# Tuning a nanobody against an ArsR/SmtB family transcription factor

The surface covered by this nanobody was helical, with nonpolar side chains set among several glutamates. It belonged to an ArsR/SmtB family transcription factor from the Rhizobium/Agrobacterium group. All structures and effects on binding were computed by a predictive model, and none was measured.

Target sequence: MRLDGQTISNAATLLSAMENPKRLVILQILLEGEMPVGQLSQKVGLSQSALSQHLSKLRSAKLVQTRRDAQTIYYFSHSEAVRRLLATLEEIFVERPAVRLSNSVQ

Starting nanobody: QGQLVESGGGLVQPGGSLRLSCADAGDGFEYYAMAWYRQAPGKERELVARIFATGGINYADFVKGRFTISRDNAKSTLYLQMNSLKPEDTAMYYCARRLLFIPDKTYWGQGTRVTVSA

Structure prediction before any mutation:
Amino acid sequence: MRLDGQTISNAATLLSAMENPKRLVILQILLEGEMPVGQLSQKVGLSQSALSQHLSKLRSAKLVQTRRDAQTIYYFSHSEAVRRLLATLEEIFVERPAVRLSNSVQ
Amino acid sequence: QGQLVESGGGLVQPGGSLRLSCADAGDGFEYYAMAWYRQAPGKERELVARIFATGGINYADFVKGRFTISRDNAKSTLYLQMNSLKPEDTAMYYCARRLLFIPDKTYWGQGTRVTVSA
Repeated sequence: MRLDGQTISNAATLLSAMENPKRLVILQILLEGEMPVGQLSQKVGLSQSALSQHLSKLRSAKLVQTRRDAQTIYYFSHSEAVRRLLATLEEIFVERPAVRLSNSVQ
Repeated sequence: QGQLVESGGGLVQPGGSLRLSCADAGDGFEYYAMAWYRQAPGKERELVARIFATGGINYADFVKGRFTISRDNAKSTLYLQMNSLKPEDTAMYYCARRLLFIPDKTYWGQGTRVTVSA
């Protein structure tokens, strides 16, 4: 199997959306079940303003979705790609000493 | 969130065998690392074996080839085949699912008791 330009671009977009410690936590929470924004803010330890910025990046990458019930907006994730990547990261970091990874600062 | 239910424990003689099962009622079983832990009276829980979603497996040193962890993703079930059991294996055995990216969050079953005595 070969990676073409579109596949490489899609992979980079996915990784860019996930490259933040808070976004990794948000994704794992939302894969476990849907959650209202206020509760998610409390659970992640972010202001709602900061959380909103992270959720916007995740929505733009199509890694999370929303559902409205009256005045409440729920977030959730059904992304299989995210599930597989988180599983791989778990094996990398749980089995051995921390792996040093480069973080690019924009 | 899933609920973990262990079964298959019991009383067995030294040298005997038991097969433990853990059913996960939650979604996404195939994407989680799963583990068996045990706790003898007066001791802390200790890892027995872990199987990752990718297929990687870790055993505690005391297992020494006597136990085999496996999973059946289609049935959302984790297994521990325990052979050549010794009295020191007597413990409460727990199924666990850890959420790596939510700090200190582990889902535990209620446990199944294994007693190995002459």

Numbering runs sequentially along each chain and follows no antibody scheme. At the start, the binder's CDR3 lay against the target's L24, Q28, I29 and E32 and reached across to the helix bearing L86, L89 and E90. CDR1 met target E32, E80 and R83, while CDR2 covered E90, E91 and V94. Each trial changed the parent sequence, meaning the best design up to that point.

## Trial 1: Y31E and T54H

When it came to Y31E with T54H, predicted binding got worse. The binder's Y31 in CDR1 had hydrogen-bonded to target E80, and T54 in CDR2 to target E91. The variant could not be placed reliably. A glutamate facing E80 may have been repelled, but either change could have been responsible.

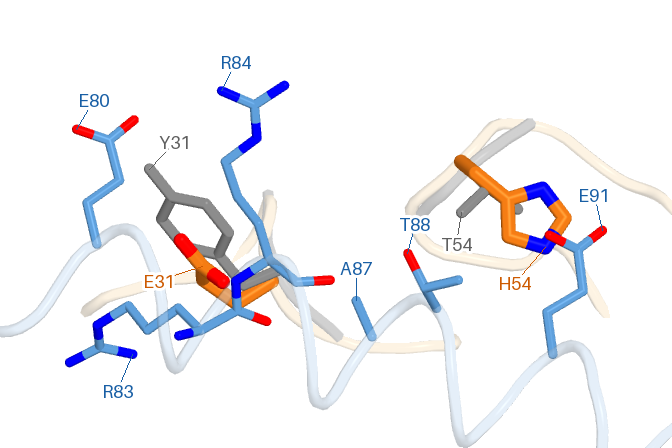
Y31E and T54H overlaid on the parent's pose near target E80, R83 and E91, with old side chains gray, new ones orange and target residues blue. Here and below, any dashes link polar atoms that lie close in one sampled model; only those that persist from model to model count as bonds in the text.

## Trial 2: F101S

Within the binder, the F101S change decreased predicted affinity. This CDR3 phenylalanine had rested against target L24, Q28, L86 and L89, bridging two helices. No dependable pose emerged with serine, which was probably too small and polar to cover those leucines.

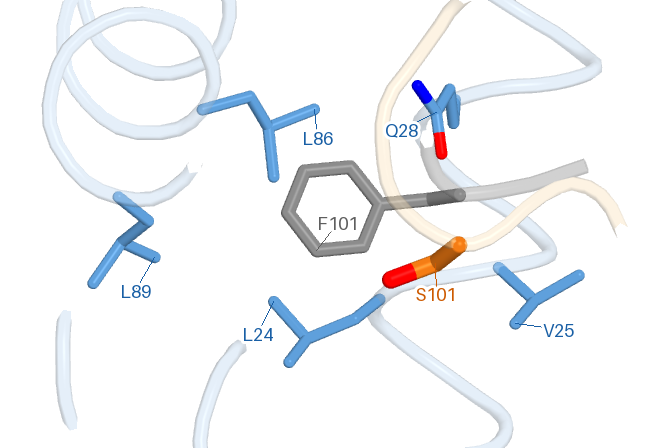
F101S beside target L24, Q28, L86 and L89.

## Trial 3: Y31M, R98Q and L99V

The variant carrying Y31M, R98Q and L99V roughly kept its predicted affinity, and the parent sequence stayed. Binder Y31 had engaged target E80 and R83; in CDR3, R98 had grazed target E90 and L99 had leaned on Q28 and E32. With the new pose uncertain, I could not tell harmless changes from ones that cancelled out.

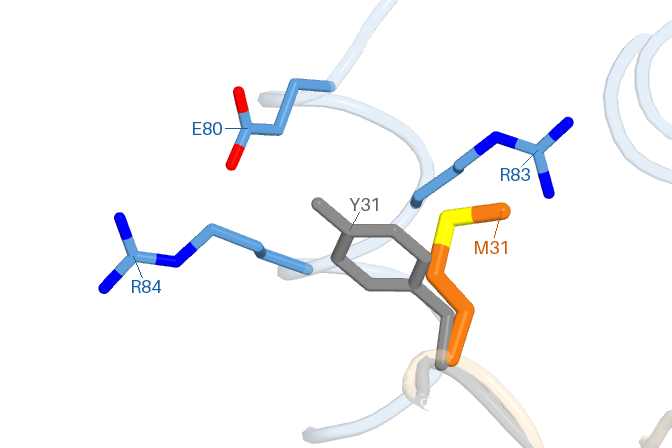
Y31M overlaid on the parent's pose near target E80, R83 and R84.

## Trial 4: G56E, R97K and L100I

Binding was modelled for G56E, R97K and L100I, which together hurt it. Binder G56 in CDR2 had skimmed target E91. In CDR3, R97 had formed a salt bridge with target E32, and L100 had covered E90 and V94. Adding an acid near E91 was a plausible liability, though no trustworthy pose was available to support that.

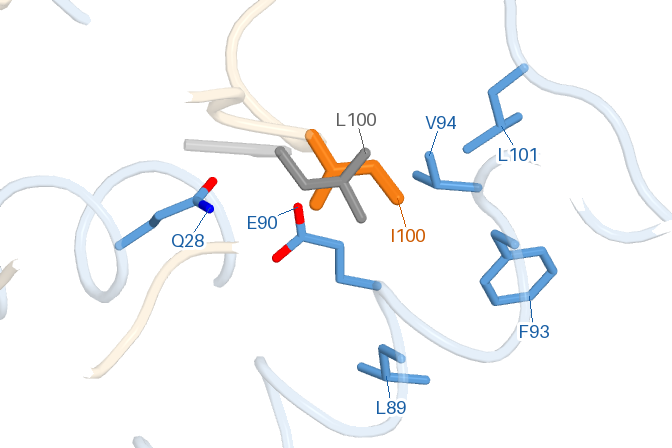
L100I among the target's Q28, L89, E90, F93 and V94.

## Trial 5: L100F

Predicted affinity following L100F turned out higher, and this variant became the parent sequence. The phenylalanine kept the leucine's contacts with target E90 and V94 and also reached F93, although its backbone no longer hydrogen-bonded to target Q28. The broad aromatic ring probably buried more of this nonpolar patch.

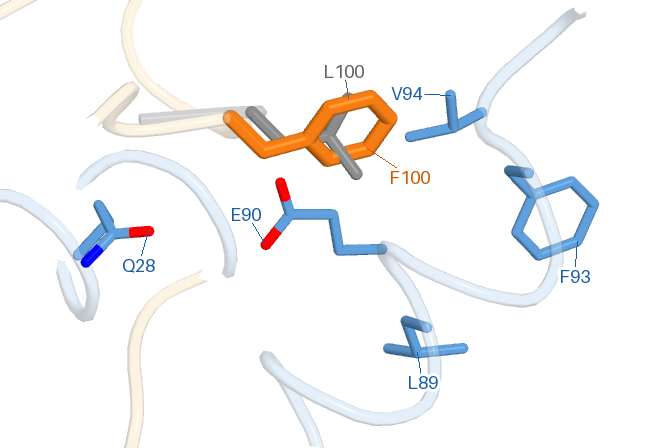
L100F beside target Q28, E90, F93 and V94.

## Trial 6: F101R

Against the parent sequence, the F101R variant lost heavily on predicted affinity. The ring had sat among target L24, Q28, L86 and L89, and its replacement gave no convincing pose. Burying a charge among leucines would be costly, so this result, like the one for serine, suggested a need for a nonpolar side chain.

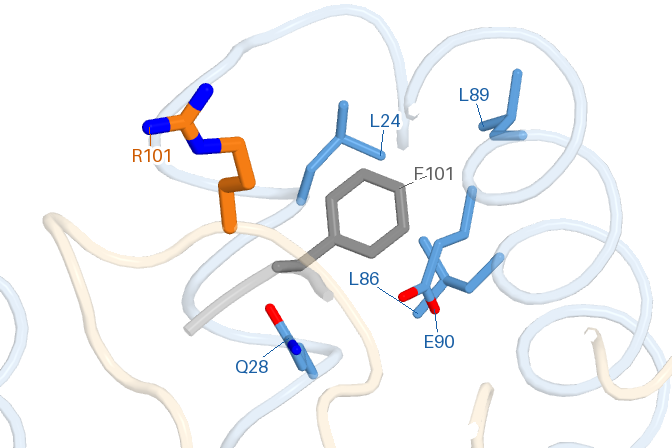
F101R near target L24, Q28, L86 and L89.

## Trial 7: I102T

With I102T, modelled binding got worse. The CDR3 isoleucine had lain against target Q28 and I29, whereas the threonine's placement was uncertain. Threonine keeps the branched shape but is smaller and carries a hydroxyl, probably a poorer match for I29.

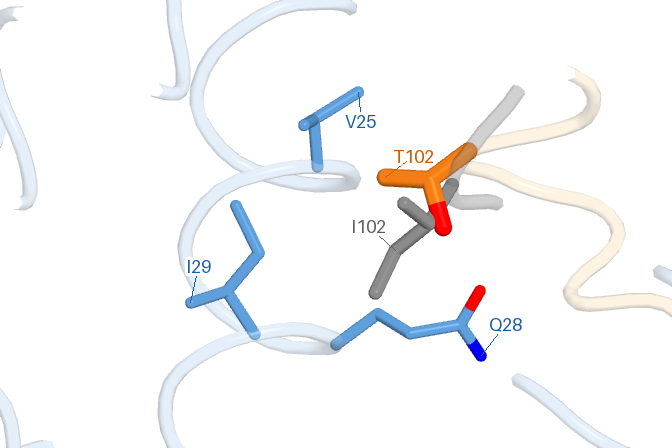
I102T beside target V25, Q28 and I29.

## Trial 8: I102M

The I102M change lowered the binder's expected affinity. Methionine touched target Q28 and I29 just as isoleucine had, so the contacts did not explain the loss. Taken with the threonine result, it hinted at a preference for a side chain both branched and nonpolar.

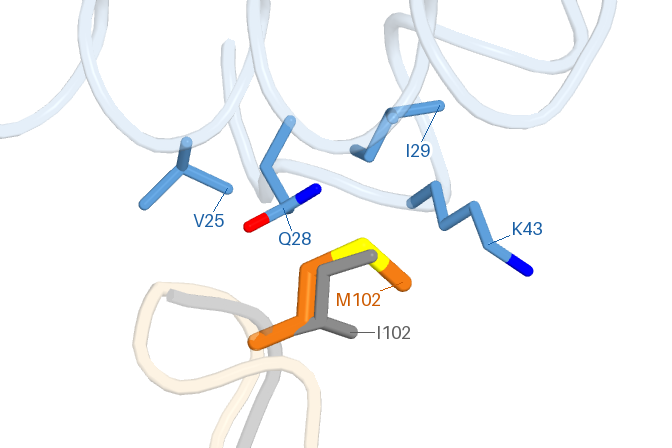
I102M near target V25, Q28, I29 and K43.

## Trial 9: N58D and F100V

The variant with N58D and F100V lost affinity in the prediction. In CDR2, N58 had only brushed target R96, and aspartate now formed a salt bridge with it. Meanwhile, valine at binder position 100 kept target E90 but let go of F93 and V94. The lost packing may have outweighed the new charge pair.

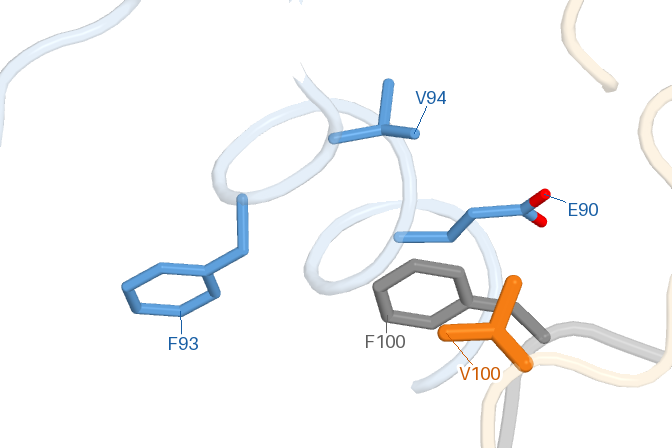
F100V beside target E90, F93 and V94.

## Trial 10: A33D and Y59F

Binding was computed for A33D with Y59F, a pairing that hurt it badly. Binder A33 in CDR1 had been just within reach of target E90, while Y59 in CDR2 had made no consistent contact. I suspected repulsion between the aspartate and E90, but the pose was unresolved and neither change was tested alone.

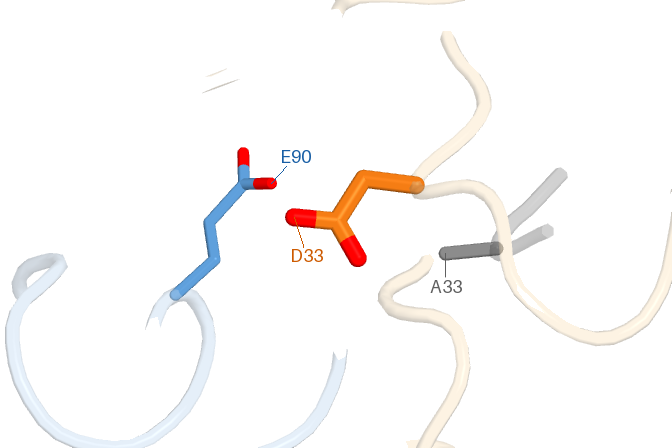
A33D near target E90.

## Trial 11: Y31N and F100M

Expected affinity after Y31N and F100M came out lower. The binder gave up one aromatic ring against target E80 and R83, and another against E90, F93 and V94. Losing either broad surface could have mattered, and the model offered no firm arrangement for the replacements.

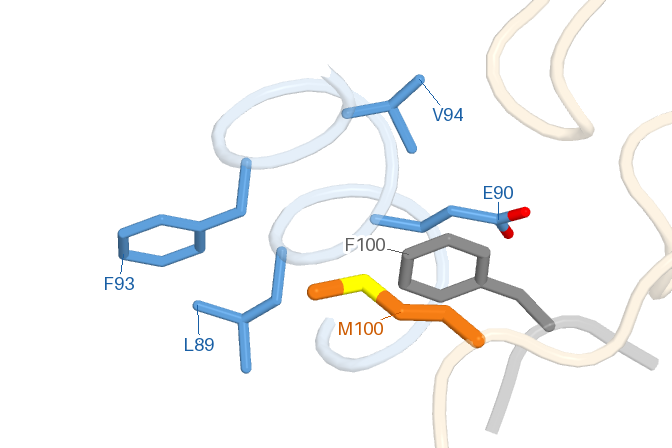
F100M beside target L89, E90, F93 and V94.

## Trial 12: Y31K

Compared with the parent sequence, Y31K fell behind on predicted affinity. Lysine still lay along target R83 but lost the tyrosine's hydrogen bond and packing with E80, and binder L99 slipped off target Q28. A positive charge was apparently no substitute for the ring and hydroxyl, perhaps because the target's R83 and R84 lay nearby.

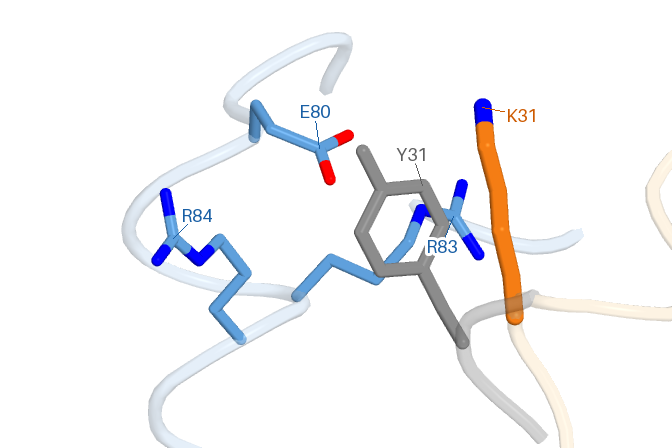
Y31K near target E80, R83 and R84.

## Trial 13: F52V, F100L and F101I

As for F52V, F100L and F101I together, predicted binding got much worse. Binder F52 in CDR2 had covered target E90, E91 and V94, while the two CDR3 rings had spanned the nonpolar surface from target L24 to V94. No reliable pose remained. F100L undid the gain of trial 5, but the shares of the other changes were unknown.

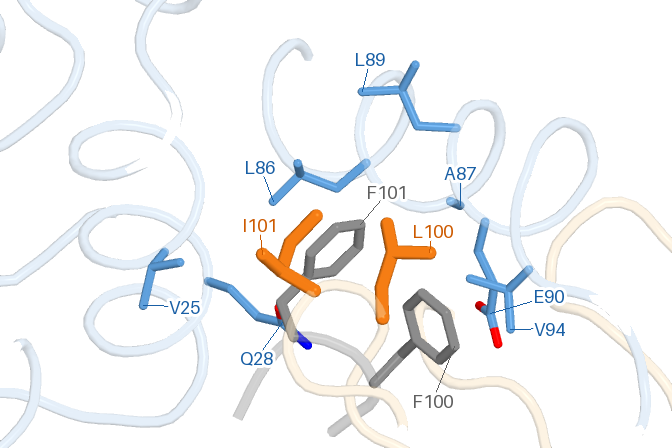
F101I and F100L near target Q28, L86, L89, E90 and V94.

## Trial 14: L99V and F101L

Within CDR3, the L99V and F101L changes increased predicted affinity, and both entered the parent sequence. Binder V99 retained target Q28 and E32, while L101 kept target L24 and Q28 but released L86 and L89. Binder F100 picked up L89, and Y32 in CDR1 lost its hold on target E32. Smaller nonpolar side chains may have let the loop settle differently, though the contacts alone did not account for the gain.

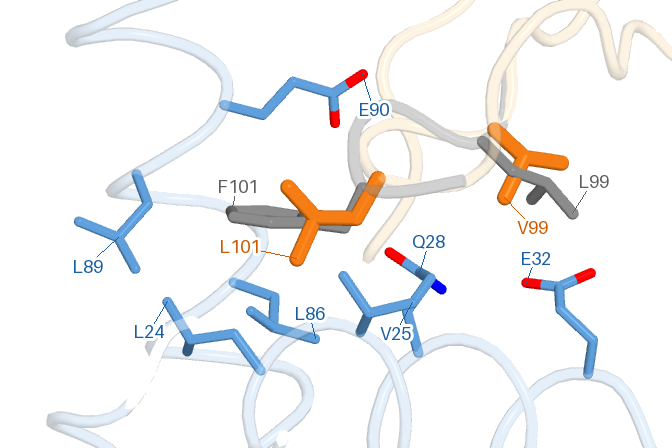
F101L and L99V beside target L24, Q28, E32, L86 and L89.

## Trial 15: G28N, R98L and I102V

The variant bearing G28N, R98L and I102V gained predicted affinity, and all three changes were carried forward. In CDR1, N28 rested on target R83, which glycine had hardly reached. Binder L98 remained marginal to target E90, and V102 preserved the contacts with Q28 and I29, consistent with a branched, nonpolar preference there.

Elsewhere, binder Y32 recovered its hydrogen bond and packing with target E32 as R97 lost its salt bridge to that residue, and binder D104 formed one with target K43. No single change could be credited.

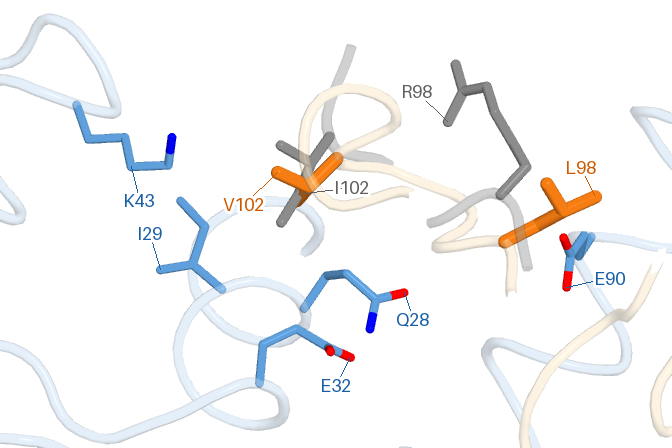
I102V and R98L near target Q28, I29, E32, K43 and E90.

## Trial 16: Y32R and N58E

Binding was modelled for Y32R with N58E, which hurt it severely, so the parent sequence stood. Arginine replaced the tyrosine's hydrogen bond and packing at target E32 with a salt bridge. Binder position 58, previously just touching target E95, formed another with R96.

The pose also shifted. Binder N28 left target R83 for the backbone of L31, binder F100 gained target L86, and binder Y31 lost target R84. The new charge pairs may have come at the expense of the overall fit.

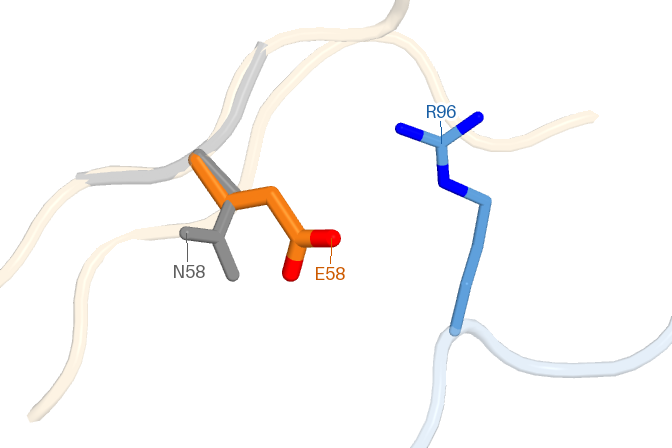
N58E near target R96, with the old binder overlaid on the new pose.

## The final design

The best design came from trial 15 and carried G28N, R98L, L99V, L100F, F101L and I102V. Its predicted binding was far better than that of the starting nanobody, with moderate confidence in the modelled interface.

Final sequence: QGQLVESGGGLVQPGGSLRLSCADAGDNFEYYAMAWYRQAPGKERELVARIFATGGINYADFVKGRFTISRDNAKSTLYLQMNSLKPEDTAMYYCARLVFLVPDKTYWGQGTRVTVSA

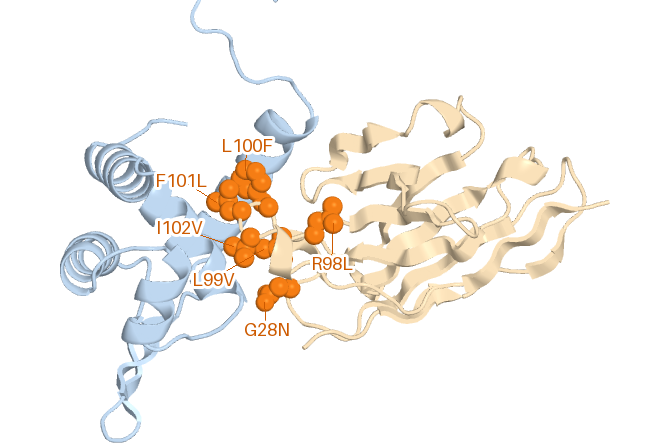
The whole final complex, with the target pale blue, the binder pale orange and side chains that differ from the start as orange spheres.

## What this target wants from a binder

The predictions favored a nonpolar run in CDR3. The clearest preference was for phenylalanine at position 100, which finished against target L89, E90 and V94. Around it, V99 met target Q28 and E32, L101 met L24 and Q28, and V102 met Q28 and I29, although these smaller residues succeeded only as parts of combined changes.

Around that core, the favored design kept tyrosines at 31 and 32 to hydrogen-bond with target E80 and E32, F52 to cover the stretch from target E90 to E95, and T54 to hydrogen-bond with E91. Binder N28 lay on target R83, and D104 paired with target K43.

The predictions argued against serine or arginine at binder position 101, threonine or methionine at 102, and lysine at 31. Less directly, they disfavored adding acids beside the target's glutamates. Salt bridges alone were a poor guide, since both variants that gained one with target R96 were predicted to bind less well.